# Designing a helical minibinder for an oxidoreductase gamma subunit

How can a pair of helices grip a surface where greasy side chains, charges and exposed backbone lie side by side? Nonpolar groups gain from burial, but polar groups that give up water need new partners. Our target, the gamma subunit of a bacterial pyruvate/2-ketoisovalerate 2-oxoacid:acceptor oxidoreductase, poses this problem, and we start from a 93-residue minibinder.

Target sequence: MIYKVLLAGDGGQGVQTIADLICRAAFKKGLEVTEIPNYGLEQRGGASLSFVQISDTKIGYPKFSCADLMLIISNQGRERSLAQKGANTQIIDIKDFKDELEAKKISSQNINIFFLKVLASFFEENGIFNKVDLEQVFEEKFGKKENWLEIKDIFNK

Starting binder: SIPELKEELKEAKTDLDQATDIQEHTVDLLNGYRAQLKAEVKANGGESEKVANLKAYIKEVEKQKKASEAIRKPYVADYNRVKKKLEKAEAAQ

Predicted starting complex, target first:
């Protein structure tokens, strides 16, 4: 089984942080992972994409033409990811979370943490790794930050 | 004013740090794939399918490293510009 995840957003939204953490969680479960970033060339504030593959077998080519899951957290990310959308692609799009983000008072700087939680639930439901696996790598990354308690609270909402 | 320039410098530094983090992450990925390639060649020789895949990974990440450098460059310039403005203003008071 190879699970193909495209993460798409603007530069500065922490797309690469999400990619790094889900790859670390999967790797700790003994899975094979690849992570290939794609940045908007020659543009300040351009799109930031990450092509992630997670597998219980050897991963061959680093890119894919069709994603199994897309996380879209910006309008640019949505536009740049259209080429990887297939008939069976599951999409988690920030446009569908407007009311929840407002109700939970998620600031723009914490959007990546909120969606990391959404992804954790999704990967657990699909048997890729448990939320606990992601919590461990999340704490390794953020546990020394001054605002760690706020970040942890957002992740557990 | 000096207070306004100090705030502008703080914002420019934050933006530069974010671009630097992206560049450093890309370099870390590249170094990791290069280490995996070296280990694979040593263990299984240079003609394995895994070697071919790792070379493809490295080639793509090298392109993205160049992109991350290009993205960071204007942030460095902006930070230095604002820093120089602040230094001039402080010397003139």
């Amino acid at each position: 089984m190879i699970y193909k995840v495209l993460l798409a957003g603007d530069g500065g939204q922490g797309v690469q942080t999400i990619a790094d953490l889900i790859c670390r969680a999967a790797f700790k479960k003994g899975l094979e992972v690849t992570e290939i970033p794609n940045y908007g060339l020659e543009q300040r504030g351009g799109a930031s994409l990450s092509f992630v593959q997670i597998s219980d077998t050897k991963i061959g080519y680093p890119k894919f033409s069709c994603a199994d899951l897309m996380l879209i957290i910006s309008n640019q990310g949505r536009e740049r990811s259209l080429a990887q959308k297939g008939a069976n692609t599951q999409i988690i799009d920030i446009k569908d979370f407007k009311d929840e983000l407002e109700a939970k008072k998620i600031s723009s700087q914490n959007i990546n943490i909120f969606f990391l939680k959404v992804l954790a639930s999704f990967f657990e439901e699909n048997g890729i790794f448990n939320k606990v696996d992601l919590e461990q790598v999340f704490e390794e990354k953020f546990g020394k930050k001054e605002n760690w308690l706020e970040i942890k609270d957002i992740f557990n909402k | 004013s000096i207070p306004e320039l100090k705030e502008e410098l703080k914002e420019a530094k934050t933006d530069l740090d974010q671009a630097t983090d992206i560049q450093e992450h890309t370099v870390d990925l590249l170094n990791g794939y290069r280490a995996q390639l070296k280990a694979e060649v040593k263990a299984n020789g240079g003609e394995s399918e895994k070697v071919a895949n790792l070379k493809a990974y490295i080639k793509e990440v090298e392109k993205q490293k160049k992109a991350s450098e290009a993205i960071r460059k204007p942030y460095v310039a902006d930070y230095n510009r604002v820093k120089k403005k602040l230094e001039k203003a402080e010397a003139a008071q």

Every structure and every effect on binding here comes from computation, not experiment. Mutations are always in the binder, and the residues they contact are the target's. Each variant is built on and compared with the current lead, initially the starting binder.

## 1. I22T and H25N

In the first helix, I22 rests against target Y39, while H25 touches Q16 and D20 and hydrogen-bonds to E35. Introducing these mutations is predicted to lower binding, so the lead stands.

T22 touches Y39 and Q16, but N25 keeps only D20. The lost hydrogen bond and the smaller nonpolar surface are both plausible costs.

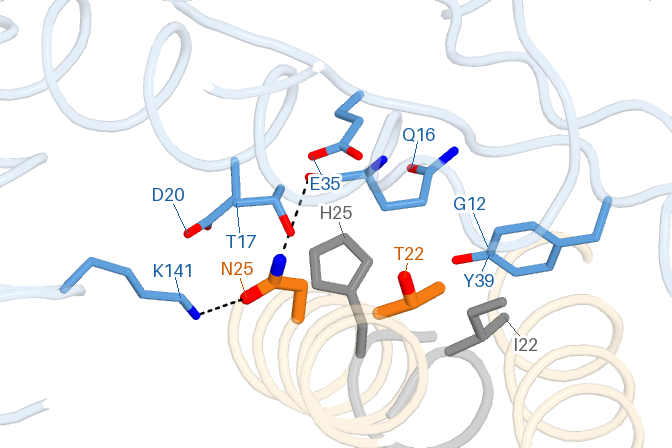
H25N and I22T near target Q16, D20, E35 and Y39, with old side chains gray, new ones orange and target residues blue. The close-ups each come from a single predicted structure, whose polar contacts are dashed; the text counts only contacts that most of the models share.

## 2. E49Q, I71A and D78E

In the second helix, E49 has no steady partner, I71 leans on target Y39, and D78 forms a salt bridge with R44. Given these mutations, the binder is predicted to bind far worse, and we discard them.

No reliable complex emerges. Alanine may leave Y39 poorly covered, though the effects cannot be separated.

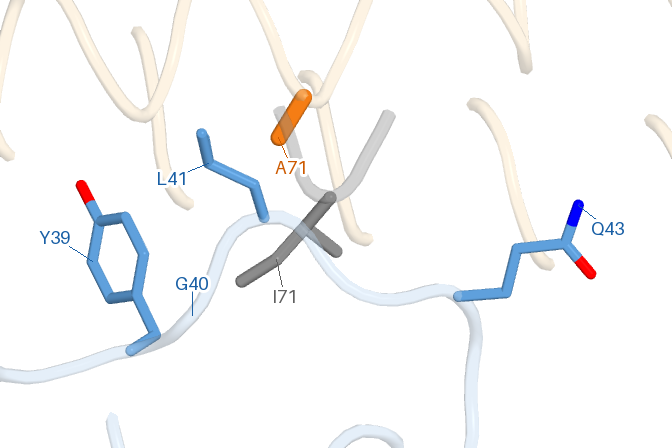
I71A beside target Y39, G40, L41 and Q43.

## 3. Q18N and A67I

Q18 grazes target G12, and A67 touches Y39. The predicted effect of this variant is to improve binding, and it becomes the current lead.

N18 settles against G12, while I67 reaches L41 as well as Y39. Burying more nonpolar surface probably helps, although N18 may contribute too.

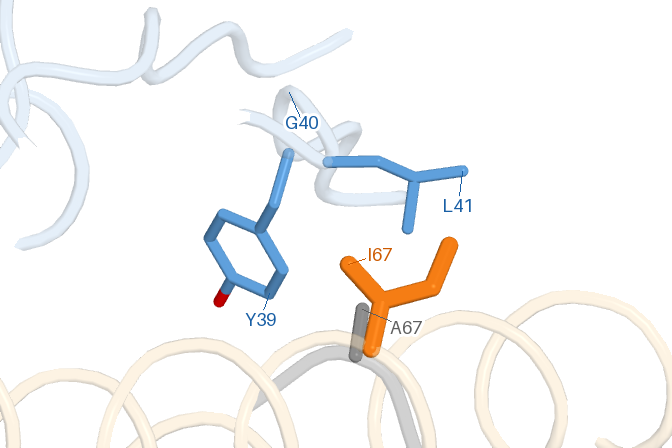
A67I beside target Y39, G40 and L41.

## 4. H25K, N53H and S68M

H25 contacts target Q16, D20 and E35. N53 touches G60 and hydrogen-bonds to the I59 backbone, and S68 sits against Y39. In the model, these mutations seem to hurt binding badly, and the lead is unchanged.

The binder's placement becomes uncertain. Lysine may not reproduce the fit of the histidine ring, or methionine may crowd Y39.

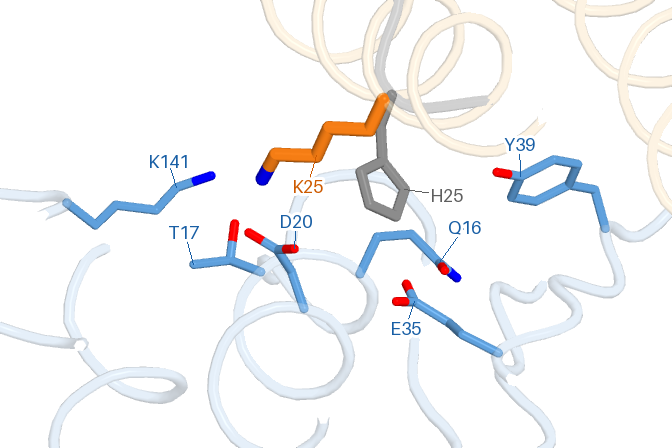
H25K, laid onto the earlier design's pose, near target Q16, D20 and E35.

## 5. A56I, E69K and Y75R

A56 touches target P62, and E69 has no steady partner. Y75 lies against R44 and hydrogen-bonds to the G45 backbone. I read the prediction as a gain for binding, and all three mutations carry forward.

I56 covers both Y61 and P62, a plausible benefit of a larger hydrophobic side chain. K69 makes no steady contact and R75 only brushes R44 and G45, so their contacts explain little.

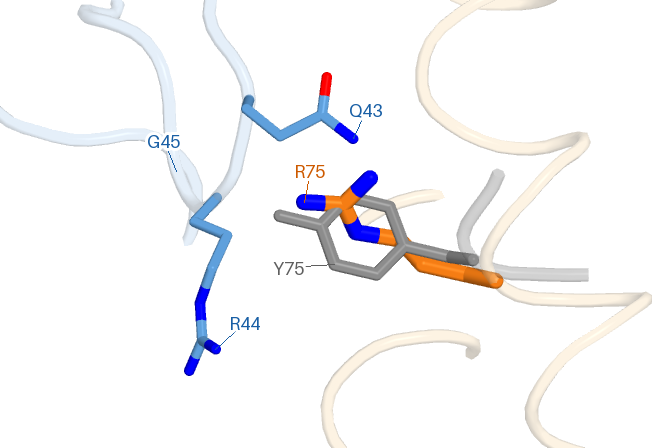
Y75R beside target Q43, R44 and G45.

## 6. E49A, N53H and Y57V

In this lead, E49 forms a salt bridge with target K58, and N53 contacts I59 and G60. Y57 touches T34 and P62 and hydrogen-bonds to the backbone of I59 and G60. Introducing the trio is predicted to raise binding, making this the current lead.

A49 gives up the salt bridge. H53 hydrogen-bonds to T34 and both backbone sites, and also touches P62. V57 fits against T34, I36 and P62, and binder R75 gains a hydrogen bond to the Q43 backbone.

Histidine seems to inherit tyrosine's polar role as valine makes room. N53H also appears in variant 4, with Y57 still present, so its effect may depend on its neighbors.

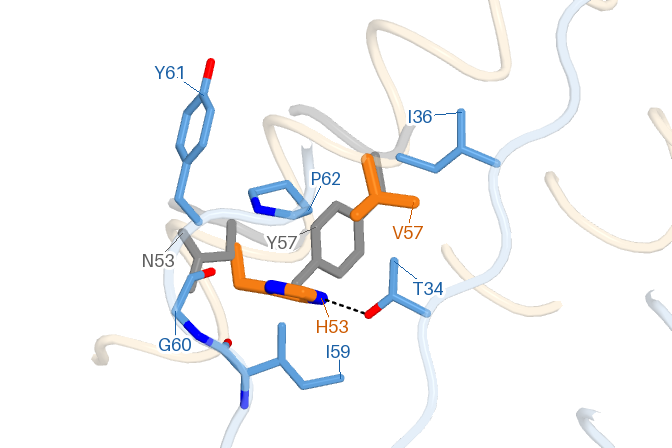
Y57V and N53H among target T34, I36, I59, G60 and P62.

## 7. H53Y and E60W

H53 hydrogen-bonds to target T34, I59 and G60, while E60 lies against I36 and forms a salt bridge with K63. With these mutations the binder is expected to bind worse, so we keep the lead.

Y53 retains the T34 bond but loses both backbone bonds. W60 adds contact with N38 and a bond to the P37 backbone, but cannot form the salt bridge, and binder V57 leaves T34. Added bulk apparently does not repay these losses.

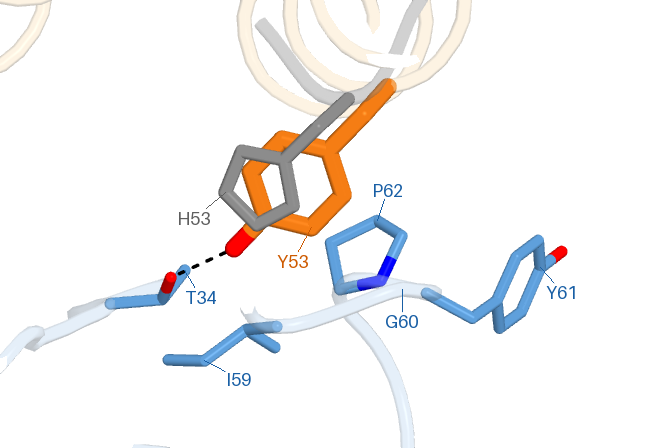
H53Y near target T34, I59, G60, Y61 and P62.

## 8. I22N, T26F and I56Y

I22 and T26 both touch target Y39, T26 also through a hydrogen bond, and I56 covers Y61 and P62. The computed effect is to reduce binding sharply, and the variant is dropped.

No dependable binding geometry is found. Asparagine is less hydrophobic than isoleucine and phenylalanine lacks threonine's hydroxyl, so the fit around Y39 may suffer twice.

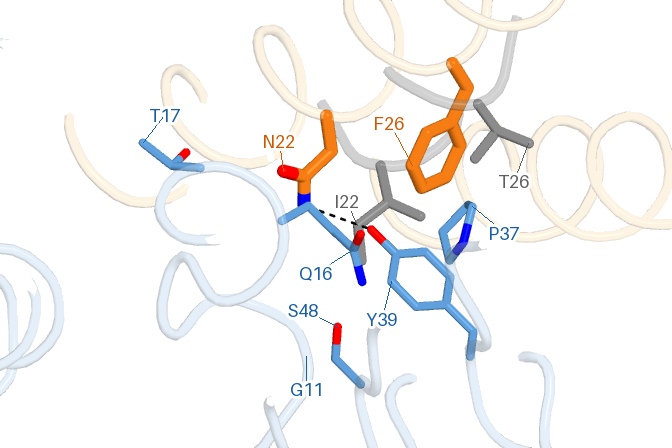
T26F and I22N near target Q16, P37 and Y39.

## 9. N18F, I56Y and D78E

N18 touches target G12, I56 covers Y61 and P62, and D78 by now has no steady partner. These mutations seem to hurt modelled binding, and none is kept.

F18 still touches G12 and E78 remains unpaired, but Y56 loses its hold. Binder E60 loses K63, and binder H53 its bond to the I59 backbone. Tyrosine may be too bulky here, disturbing its neighbors.

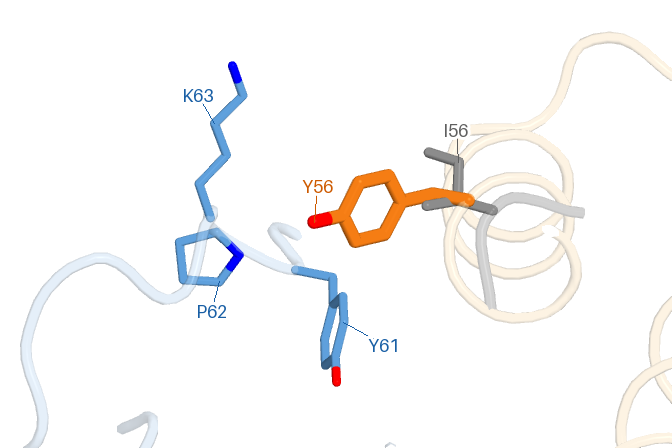
I56Y beside target Y61, P62 and K63.

## 10. L29A, V57L and E60D

L29 rests on target E35 and P37, V57 on T34, I36 and P62, and E60 on I36 and K63. As I see it, the prediction is a large loss for binding, and the lead stays.

The complex cannot be modelled with confidence. Alanine may leave a gap, leucine may crowd, and aspartate may fall short of K63. Even chemically conservative swaps change reach.

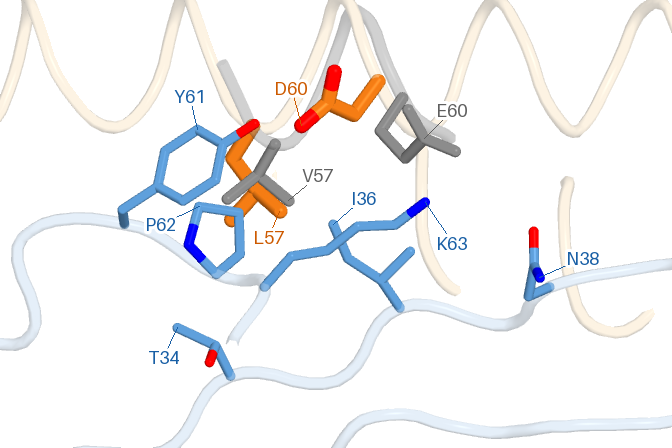
V57L and E60D near target T34, I36, P62 and K63.

## 11. I56R, E60R and I71T

I56 covers target Y61 and P62, E60 pairs with K63, and I71 leans on Y39. Introducing these mutations is expected to lower binding greatly, so we reject them.

There is no trustworthy pose to inspect. Two arginines near positive K63 may be repelled, and threonine offers Y39 less nonpolar surface.

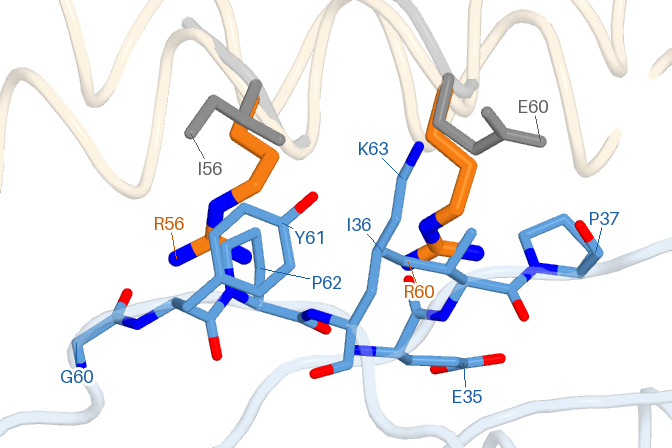
E60R and I56R, laid onto the earlier design's pose, near target Y61, P62 and K63.

## 12. N18F, I71D and R75K

N18 touches target G12, I71 touches Y39, and R75 hydrogen-bonds to the Q43 backbone. Given this set, the binder is predicted to bind much worse, and the lead holds.

F18 keeps G12, but D71 leaves Y39 and only skims L41, and K75 has no steady partner. Binder D15 gains contact with R44, while binder V57 loses T34. Replacing hydrophobic packing with a charge is a likely cost.

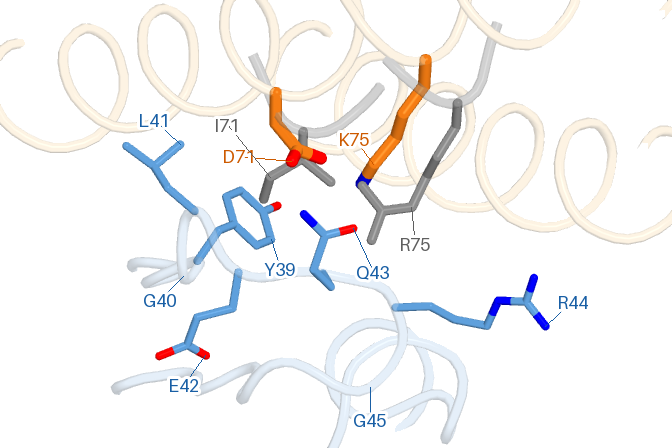
I71D and R75K along target Y39 to G45.

## 13. L29N and I71W

L29 lies against target E35 and P37, and I71 against Y39. What this variant does to predicted binding is reduce it steeply, and it is set aside.

The binder finds no well-defined position. Asparagine may be too polar for the proline contact, and tryptophan too large for isoleucine's space.

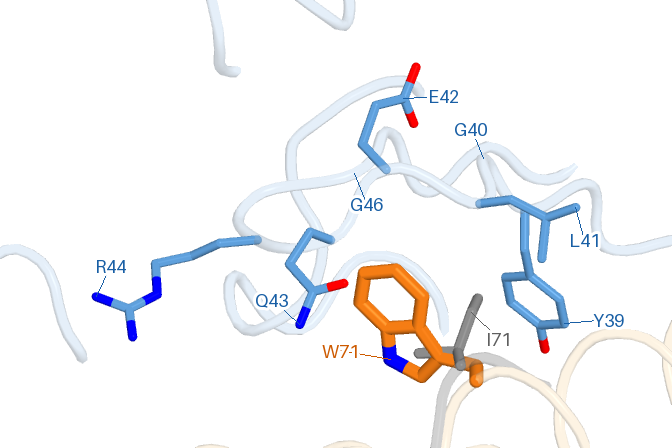
I71W, laid onto the earlier design's pose, near target Y39, G40 and L41.

## 14. L29I and D78S

L29 contacts target E35 and P37, while D78 has no lasting contact. This pair seems to hurt computed binding, so the lead remains.

I29 keeps both partners, S78 has none, and binder R75 loses its bond to the Q43 backbone. That loss or the altered branching at position 29 could matter, but the contacts give no clear answer.

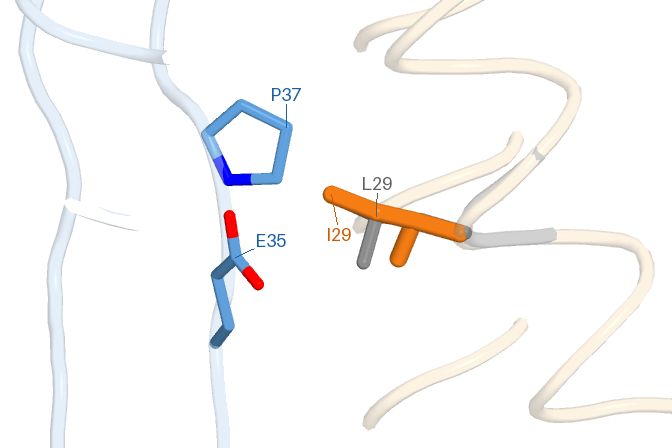
L29I beside target E35 and P37.

## 15. N18R and L29R

N18 sits against target G12, and L29 against E35 and P37. I take the prediction as a loss for binding, and neither mutation is retained.

R18 keeps G12. R29 forms salt bridges with D20 and E35 but abandons P37, and binder H25 loses D20. Charges pay to shed water, so new salt bridges may not compensate for lost packing.

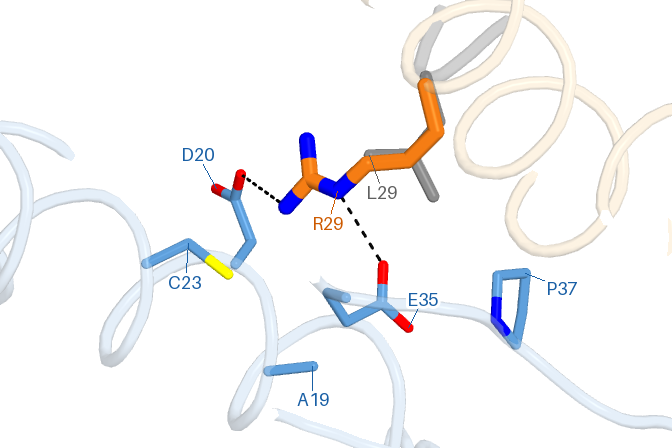
L29R near target D20, E35 and P37.

## 16. L29N, Y33F and E60R

L29 touches target E35 and P37, Y33 hydrogen-bonds to the E35 backbone, and E60 pairs with K63. Introducing these mutations is predicted to lower binding substantially, leaving the lead in place.

No convincing complex forms. Each mutation could contribute, by thinning the packing, removing a bonding hydroxyl or reversing a complementary charge.

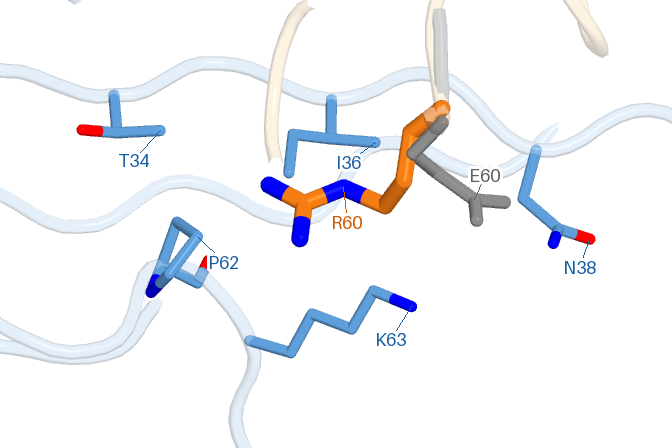
E60R, laid onto the earlier design's pose, near target I36 and K63.

## 17. V57M and I71V

V57 fits against target T34, I36 and P62, and I71 against Y39. With both mutations the binder is predicted to bind worse, and we keep the lead.

M57 retains its partners, but binder H53 shifts toward G60 and Y61, losing its bonds to T34 and the I59 backbone. V71 leaves Y39 and just brushes G40 and E42. Methionine may displace the histidine, while valine seems too short.

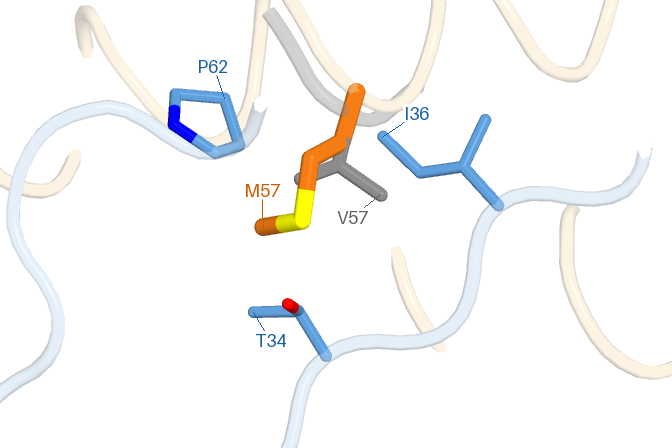
V57M among target T34, I36 and P62.

## What this target wants

The best design is variant 6, carrying Q18N, E49A, N53H, A56I, Y57V, A67I, E69K and Y75R. It is predicted to bind far better than the starting binder, with a confidently modelled interface.

Final binder: SIPELKEELKEAKTDLDNATDIQEHTVDLLNGYRAQLKAEVKANGGESAKVAHLKIVIKEVEKQKKISKAIRKPRVADYNRVKKKLEKAEAAQ

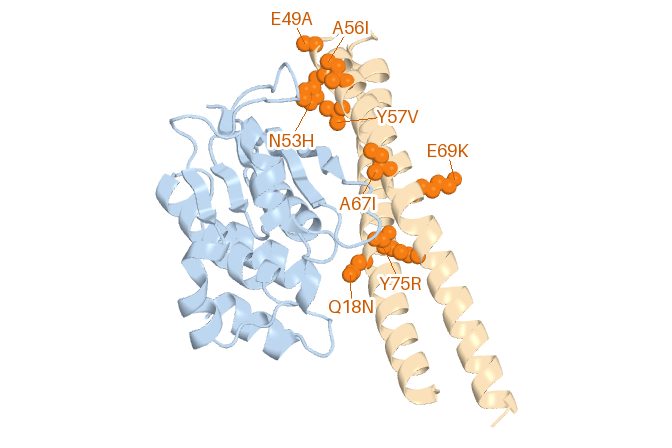
The final complex, with the target pale blue, the binder pale orange and side chains that differ from the start as orange spheres.

Because mutations come in groups, each position's preference is an inference. The predictions favor surrounding target Y39 with hydrophobic binder residues I22, I67 and I71, supported by S68 and hydrogen bonds from T26 and Q64. They also favor closely sized aliphatic side chains elsewhere: L29 on target P37, I56 on Y61 and P62, and compact V57 on T34, I36 and P62.

The favored polar residues have specific partners. Binder H53 bonds to target T34 and the I59 and G60 backbone, H25 and Y33 to E35, and R75 to the Q43 backbone. Binder E60 and D15 pair with target K63 and R44.

The predictions argue against shrinking or adding polarity at binder positions 22, 29 and 71, enlarging the lead's residues at 53, 56, 57 and 71, and placing positive charge opposite target K63.